Researcher: The target is a bacterial 8-oxo-dGTP diphosphatase: MEQANQRPIRVVAGLIFHDRRLLACQRHAGATFPLKWEFPGGKVENGESDLDALRRELKEELGIDVHDAELISAYEHSYNGGPRVSLCFYNVKSFHGEATNLVFQQISWEKVTDLGSLDFLEGDRRLIEQLLASDGEAPSDVERGR

The starting antibody Fv is: VH: QVQLQESGPGLVKPSETLSLTCTVSGFSVSGKDLHWVRQAPGKGLEWLGVIEYSGKTTYNTPFTSRLTISVDTSKNQFSLKLSSVTAADTAVYYCARLNPIARDHWGQGTLVTVSS VL: EIVLTQSPDFQSVTPKEKVTITCRASQSVVPALHWYQQKPDQSPKLLIKHVSTLESGIPSRFSGSGSGTDFTLTINSLEAEDAATYYCQQYLTLLLTFGQGTKLEIK

The two are predicted to dock like this:
């Protein structure tokens, strides 16, 4: 059978910097991987571009309208022998609105150096290691619209 | 200003261990993704392995039994040891800091010749 | 192991020409693909990251594109200083791999 050749599930996530802090989001207690931390985002749907998916997800989850975003890292991850996911992380460069918790247990603005103390999804840990290893070369604060 | 510089013997006898050191200035080797890459004369780039932020090592499949990458934080260095070398291990060896978020940093490379 | 196959292996080029180099991956790596330039006796230099993003300081005549398994590096108006060997490199997994290289020489 050719099942091993199926495409990974494509997932986009947004990194939002404000005042040198990065927005981290905690999954709801009733969700899969309850209370794990993640960056906001979700699966890319059929016919969507990455940016369209990111805009849709961040509108739904945080109530913001993303204008511009830039890919900064991507990799595959496998959860518990399930299908592979292709994780694509975008720096959110500009948006309108106020980031508001619409779906999460909580959201928190965290220094990058403190992210290791949060219980992140395993798939996001590699990005956190990349950010920590970047020695402050991480993206600058997001530009917010009125 | 970031610098990486490879050092070690330029000539190694077959069956011996090739040992190289990368001396780093401009950042701490602690908590970084640090790579070794080599290039045989007239050939392409071949990735050898990495020591990751966590200290975990991953080696390219042909080298898993012969390669060791380690870090010395007190000297701000990281090292490569490749055991049981043959003429096929003759190459320019590069150390590098590769991170998809940060800027690439490469050493100048050092030629190691494996010859009797 | 993810194998990257470049084409052509070698190309003799004239200044101001448009040059296209391709890279094919044995499985989808999008968007985890970089392009490097290496001039004789120099270390590799990152040109393009994440398929299409120019690294800081790289001239705008360089561009990258691609999806799935097929990727392209384009030099829109070749300059003499662009004579070099070019490598694609995937970072989708921790086991990094490079293409075999494409050498460009000036006629």
């Amino acid at each position: 059978m050719e099942q091993a050749n199926q495409r990974p599930i494509r997932v986009v996530a947004g990194l939002i910097f404000h005042d040198r802090r990065l927005l981290a989001c905690q999954r709801h207690a009733g969700a899969t991987f309850p209370l794990k931390w993640e960056f906001p985002g979700g699966k890319v749907e059929n016919g969507e571009s990455d940016l369209d998916a990111l805009r849709r997800e961040l509108k739904e989850e945080l109530g913001i309208d993303v204008h511009d975003a830039e890919l900064i890292s991507a990799y595959e991850h496998s959860y518990n022998g399930g299908p592979r996911v292709s994780l694509c992380f975008y720096n959110v460069k500009s948006f309108h609105g106020e980031a508001t918790n619409l779906v999460f247990q909580q959201i928190s603005w965290e220094k990058v150096t403190d992210l290791g103390s949060l219980d992140f999804l395993e798939g996001d840990r590699r990005l956190i290691e990349q950010l920590l290893a970047s020695d402050g070369e991480a993206p600058s604060d997001v530009e917010r619209g009125r | 200003q970031v610098q990486l510089q490879e050092s070690g013997p330029g000539l190694v006898k077959p069956s011996e261990t090739l040992s190289l050191t990368c001396t780093v200035s401009g950042f701490s080797v602690s908590g970084k993704d640090l790579h070794w890459v080599r290039q045989a004369p007239g050939k392409g780039l071949e990735w050898l392995g990495v020591i990751e932020y966590s200290g975990k090592t991953t080696y390219n499949t042909p080298f898993t039994s012969r390669l060791t990458i380690s870090v010395d934080t007190s000297k701000n260095q990281f090292s490569l040891k490749l055991s049981s070398v043959t003429a096929a291990d003759t190459a320019v060896y590069y150390c590098a800091r590769l991170n998809p978020i940060a800027r690439d940093h490469w050493g100048q490379g050092t030629l190691v010749t494996v010859s009797s | 192991e993810i194998v990257l196959t470049q084409s052509p292996d070698f190309q003799s080029v004239t200044p101001k020409e448009k040059v296209t180099i391709t890279c094919r991956a044995s499985q989808s790596v999008v968007p985890a693909l970089h392009w490097y330039q290496q001039k004789p006796d120099q270390s590799p230099k990152l040109l393009i990251k994440h398929v299409s993003t120019l690294e800081s300081g790289i001239p705008s005549r360089f561009s990258g594109s691609g999806s799935g398994t097929d990727f392209t590096l384009t030099i829109n108006s070749l300059e003499a200083e662009d004579a070099a060997t070019y490598y694609c490199q995937q970072y989708l997994t921790l086991l990094l791999t490079f293409g075999q290289g494409t050498k460009l020489e000036i006629k």

Where do they meet?

Modeller: Numbering is sequential along each chain, with H: and L: marking the antibody's heavy and light chains and target residues left unprefixed. The heavy chain mainly covers the helix from Arg126 to Ser134 and the loop beyond, while the light chain lies along the strand from Leu71 to Glu76. All structures and effects on binding here are a model's predictions, plausible but unmeasured.

Researcher: Take H:Gly31 to Leu with L:Leu92 to Lys. The glycine grazes Ala133, and L:Leu92 rests against Tyr75 and Glu76, sharing a backbone hydrogen bond with Glu76.

Modeller: This mutant ranks worse. L:Lys92 keeps those contacts and bonds to Ser86, and H:Leu31 only brushes the helix. H:Arg97 loses its hydrogen bond to the Ala133 backbone, which may contribute.

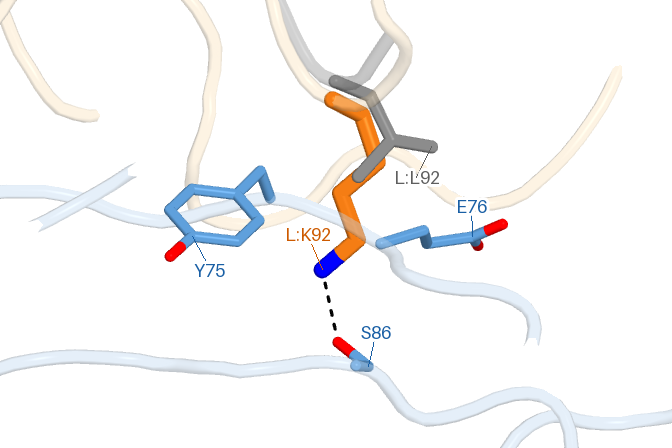
L:Leu92 to Lys, with the old side chain gray, the new one orange, and target Tyr75, Glu76 and Ser86 blue. These views use one predicted model apiece and draw its polar contacts as dashes; the text counts only contacts that most of the models share.

Researcher: What about H:Pro100 to Trp, L:Ala32 to Tyr and L:Leu92 to Ile? The proline sits against Ser73 and Gln130, and the alanine just reaches Ala74.

Modeller: It ranks far worse, and the antibody cannot be placed reliably. The bulky rings may not fit where small residues sat.

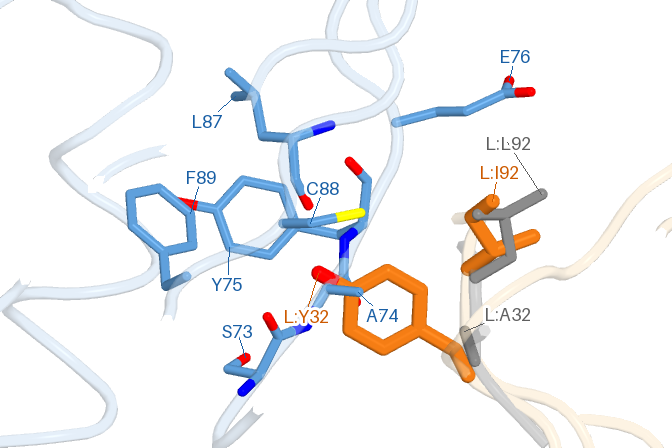
L:Ala32 to Tyr and L:Leu92 to Ile, laid onto the parent's pose near Ala74, Tyr75 and Glu76.

Researcher: And H:Glu52 to Leu with L:Leu92 to Phe? The glutamate lies near Glu129, the leucine against Tyr75 and Glu76.

Modeller: That ranks better and becomes the parent sequence. H:Leu52 makes no lasting contact but removes a likely charge repulsion. L:Phe92 keeps the backbone bond and extends to Pro8 and Ser86. Either mutation could account for the gain.

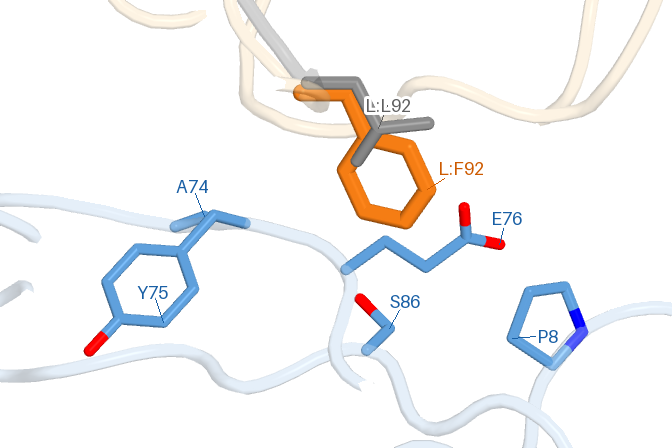
L:Leu92 to Phe beside Pro8, Tyr75, Glu76 and Ser86.

Researcher: Suppose that ring goes, in L:Phe92 to Ile, along with H:Ala102 to Asn. The alanine touches Ser134 and Glu137.

Modeller: The ranking is about level, so the parent stays. H:Asn102 keeps only Ser134, while L:Ile92 holds Tyr75, Glu76 and the backbone bond. The ring's extra reach seems dispensable here.

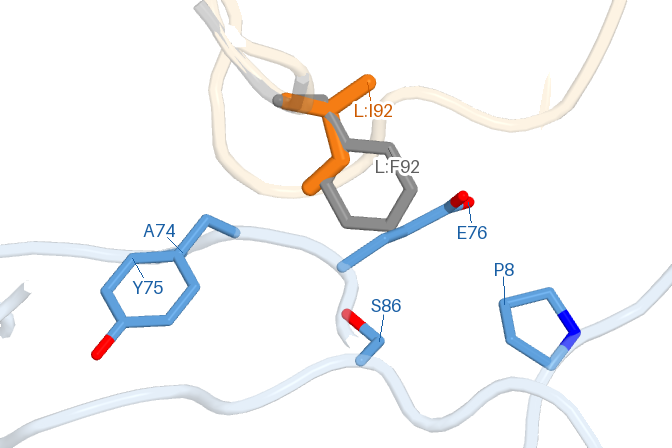
L:Phe92 to Ile with Pro8, Tyr75, Glu76 and Ser86.

Researcher: How about H:Gly31 to Lys, H:Pro100 to Val and H:Asp104 to Gln? The glycine skims Leu132 and Ala133, the proline meets Ser73 and Gln130, and the aspartate has no stable contact.

Modeller: This ranks better and is the new parent sequence. H:Lys31 grazes Ala133, H:Val100 keeps only Gln130, and H:Gln104 stays unengaged, so the contacts don't explain it. A more positive antibody may suit this acidic site.

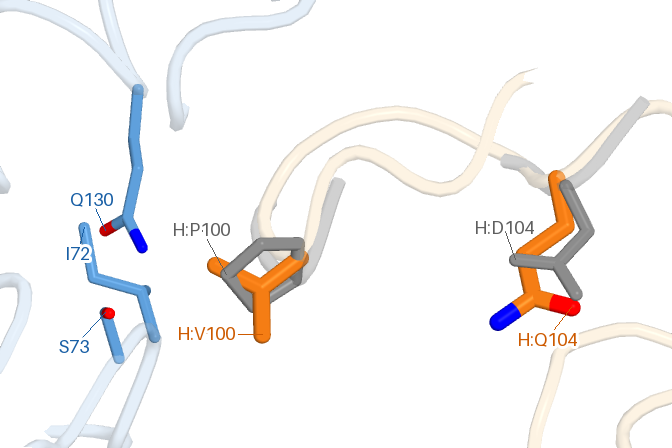
H:Pro100 to Val and H:Asp104 to Gln, shown with Ile72, Ser73 and Gln130.

Researcher: Consider H:Ala102 to Thr, L:Phe92 to Ile and L:Leu94 to Asp. The alanine contacts Ser134 and Glu137, the ring Tyr75, Glu76 and Ser86, and the leucine Arg126.

Modeller: The combination ranks worse. H:Thr102 preserves its contacts, L:Ile92 loses Ser86 but gains a backbone bond to Arg126, and L:Asp94 hardly reaches that arginine. Since isoleucine was tolerated earlier, losing the leucine's packing is a plausible cause.

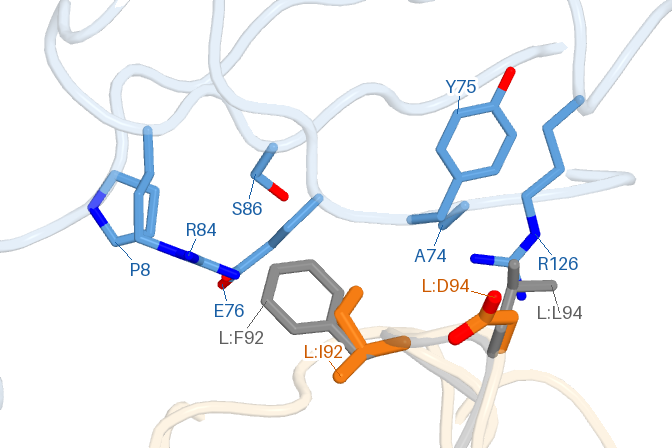
L:Phe92 to Ile and L:Leu94 to Asp near Tyr75, Glu76 and Arg126.

Researcher: What of H:Arg97 to Asn with L:Phe92 to Leu? The arginine bonds to the Ala133 backbone, and the ring lies on the strand.

Modeller: They rank worse. L:Leu92 trades Ser86 for a backbone bond to Arg126. H:Asn97 loses steady contact, probably being too short to reach the helix end.

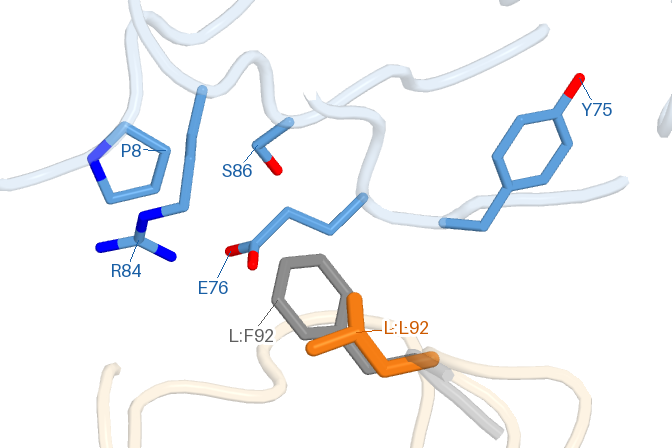
L:Phe92 to Leu beside Tyr75, Glu76 and Ser86.

Researcher: And L:Phe92 to Leu with H:Asp33 to Trp and H:Arg103 to Lys? The aspartate brushes Ala133, and the arginine's backbone bonds to Glu137.

Modeller: That mutant ranks worse, although H:Trp33 spreads over Arg126, Glu129, Gln130 and Ala133, and H:Lys103 keeps the bond. L:Leu92 gives up Ser86 and H:Val100 leaves Gln130, so the tryptophan may displace useful packing.

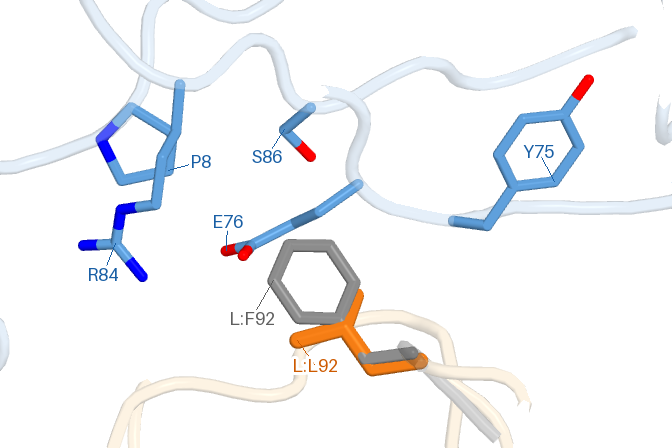
L:Phe92 to Leu among Pro8, Tyr75, Glu76 and Ser86.

Researcher: H:Tyr53 lies across Glu129, Leu132 and Ala133, while H:Asn99 bonds to the Gln130 backbone and touches Ser134. What happens with H:Tyr53 to Glu and H:Asn99 to Ser?

Modeller: The pair ranks far worse, with no dependable placement. Glutamate would presumably repel Glu129 and cover less of the helix, and serine may fall short of the backbone.

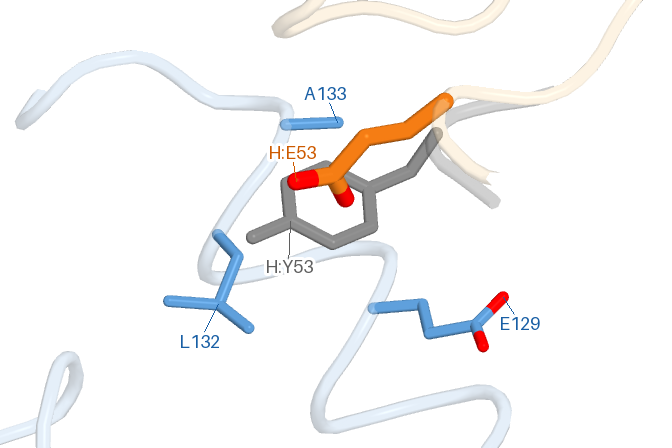
H:Tyr53 to Glu, laid onto the parent's pose beside Glu129, Leu132 and Ala133.

Researcher: Take H:Ala102 to Gln, L:His50 to Ile and L:Leu94 to Gln. The histidine rests on Leu71 and Ile72, bonding to the latter's backbone. The alanine meets Ser134 and Glu137, the leucine Arg126.

Modeller: This ranks far worse, and the complex is too uncertain to read contacts from. Isoleucine cannot supply the histidine's hydrogen bond, though any of these mutations could be responsible.

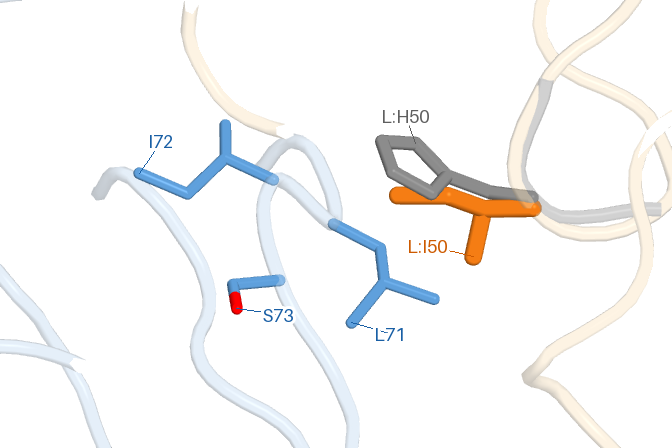
L:His50 to Ile with Leu71, Ile72 and Ser73.

Researcher: What about L:Pro31 to Asp, L:Phe92 to Tyr and L:Thr93 to Pro? The proline nestles against Leu71, Ala74 and Cys88, the phenylalanine pairs backbones with Glu76, and the threonine skims Glu76 and Arg126.

Modeller: Together they rank far worse. L:Asp31 keeps Leu71 and forms a salt bridge with Arg10, but sits near Asp50. The Glu76 backbone bond disappears, perhaps because L:Pro93 reshapes the loop.

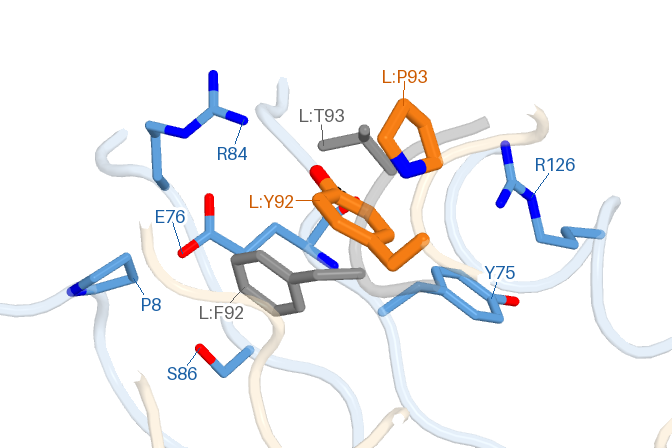
L:Phe92 to Tyr and L:Thr93 to Pro near Tyr75, Glu76 and Arg126.

Researcher: And H:Asn99 to Arg, H:Arg103 to Asn and L:Leu94 to Asn? Their main partners are Gln130, Glu137 and Arg126, respectively.

Modeller: The mutant ranks far worse despite new polar contacts. H:Arg99 bonds to the Ser134 backbone and pairs with Glu137, and L:Asn94 bonds to Arg126. These apparently cannot replace the original hydrogen bonds to Gln130 and Glu137 and the leucine's packing.

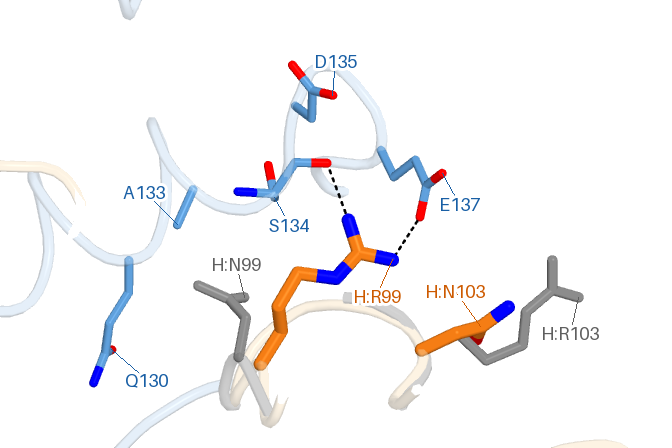
H:Asn99 to Arg and H:Arg103 to Asn beside Gln130, Ser134 and Glu137.

Researcher: Consider H:Ala102 to His, L:Gln27 to His and L:Phe92 to Tyr. The glutamine grazes Glu76 and Arg84, the alanine meets Ser134 and Glu137, and the phenylalanine holds the strand.

Modeller: It ranks worse. L:His27 has no stable contact, H:His102 loses Glu137, and the H:Arg103 backbone bond goes too. L:Tyr92 bonds to Glu76, but no longer backbone to backbone. Those lost backbone bonds may be the cost.

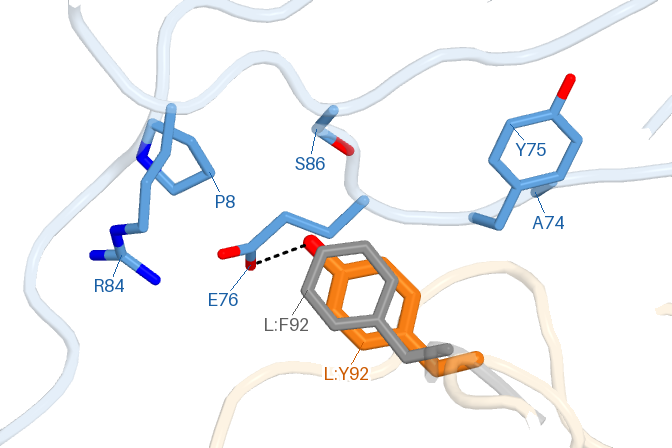
L:Phe92 to Tyr with Tyr75, Glu76, Arg84 and Ser86.

Researcher: How about H:Val100 to Pro, L:Pro31 to Phe and L:Tyr91 to Val? The valine touches Gln130, and L:Pro31 meets Leu71, Ala74 and Cys88. The tyrosine rests on Ala74, its backbone bonding to Arg126.

Modeller: This ranks better and becomes the parent sequence. H:Pro100 keeps Gln130, L:Phe31 leans on Leu71, and L:Val91 only brushes Ala74 and Tyr75. Those contacts don't explain the gain. It may be indirect, since H:Arg97 adds a salt bridge with Asp135 and L:Ala32 settles against Ala74.

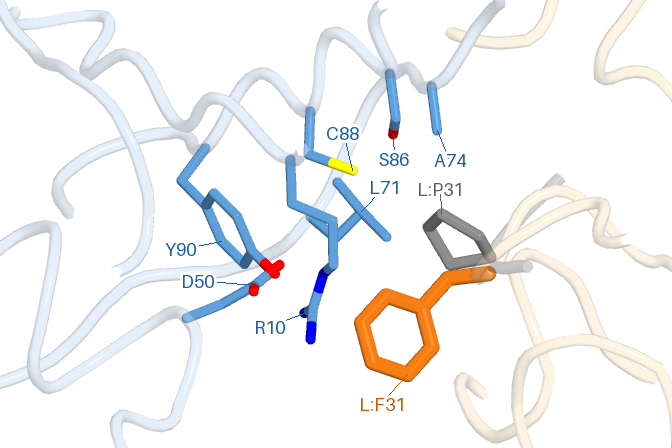
L:Pro31 to Phe among Arg10, Leu71, Ala74 and Cys88.

Researcher: Which design is best overall?

Modeller: That mutant, which ranks far better than the start. It carries H:Gly31 to Lys, H:Glu52 to Leu, H:Asp104 to Gln, L:Pro31 to Phe, L:Tyr91 to Val and L:Leu92 to Phe, with H:Pro100 restored.

Its sequence is: VH: QVQLQESGPGLVKPSETLSLTCTVSGFSVSKKDLHWVRQAPGKGLEWLGVILYSGKTTYNTPFTSRLTISVDTSKNQFSLKLSSVTAADTAVYYCARLNPIARQHWGQGTLVTVSS VL: EIVLTQSPDFQSVTPKEKVTITCRASQSVVFALHWYQQKPDQSPKLLIKHVSTLESGIPSRFSGSGSGTDFTLTINSLEAEDAATYYCQQVFTLLLTFGQGTKLEIK

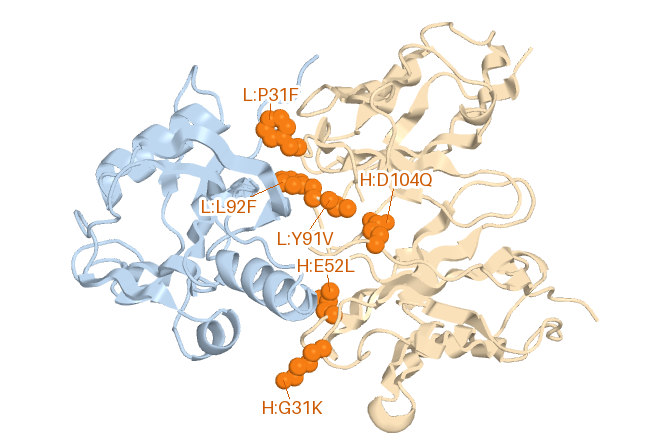
The whole final complex, target pale blue and binder pale orange, with side chains that differ from the start as orange spheres.

Researcher: What does this target want from a binder?

Modeller: The mutations come in groups, so individual preferences are inferred. Along the helix, the predictions favor aromatic H:Tyr53, hydrophobic H:Ile101 and a compact proline or valine at H:100. H:Arg97 and H:Asn99 supply hydrogen bonds to the target's backbone, H:Lys32 pairs with Asp135, H:Asp33 pairs with Arg126, and the H:Arg103 backbone holds Glu137.

Along the strand, they favor a nonpolar residue at L:31, histidine at L:50, and a hydrophobic residue such as phenylalanine at L:92, its backbone bonded to Glu76. They disfavor acids near Glu129 or Asp50, polar replacements for L:Leu94, and mutants with bulky rings at H:33, H:100 or L:32. Extra side-chain contacts tend not to help predicted binding when established backbone bonds are lost.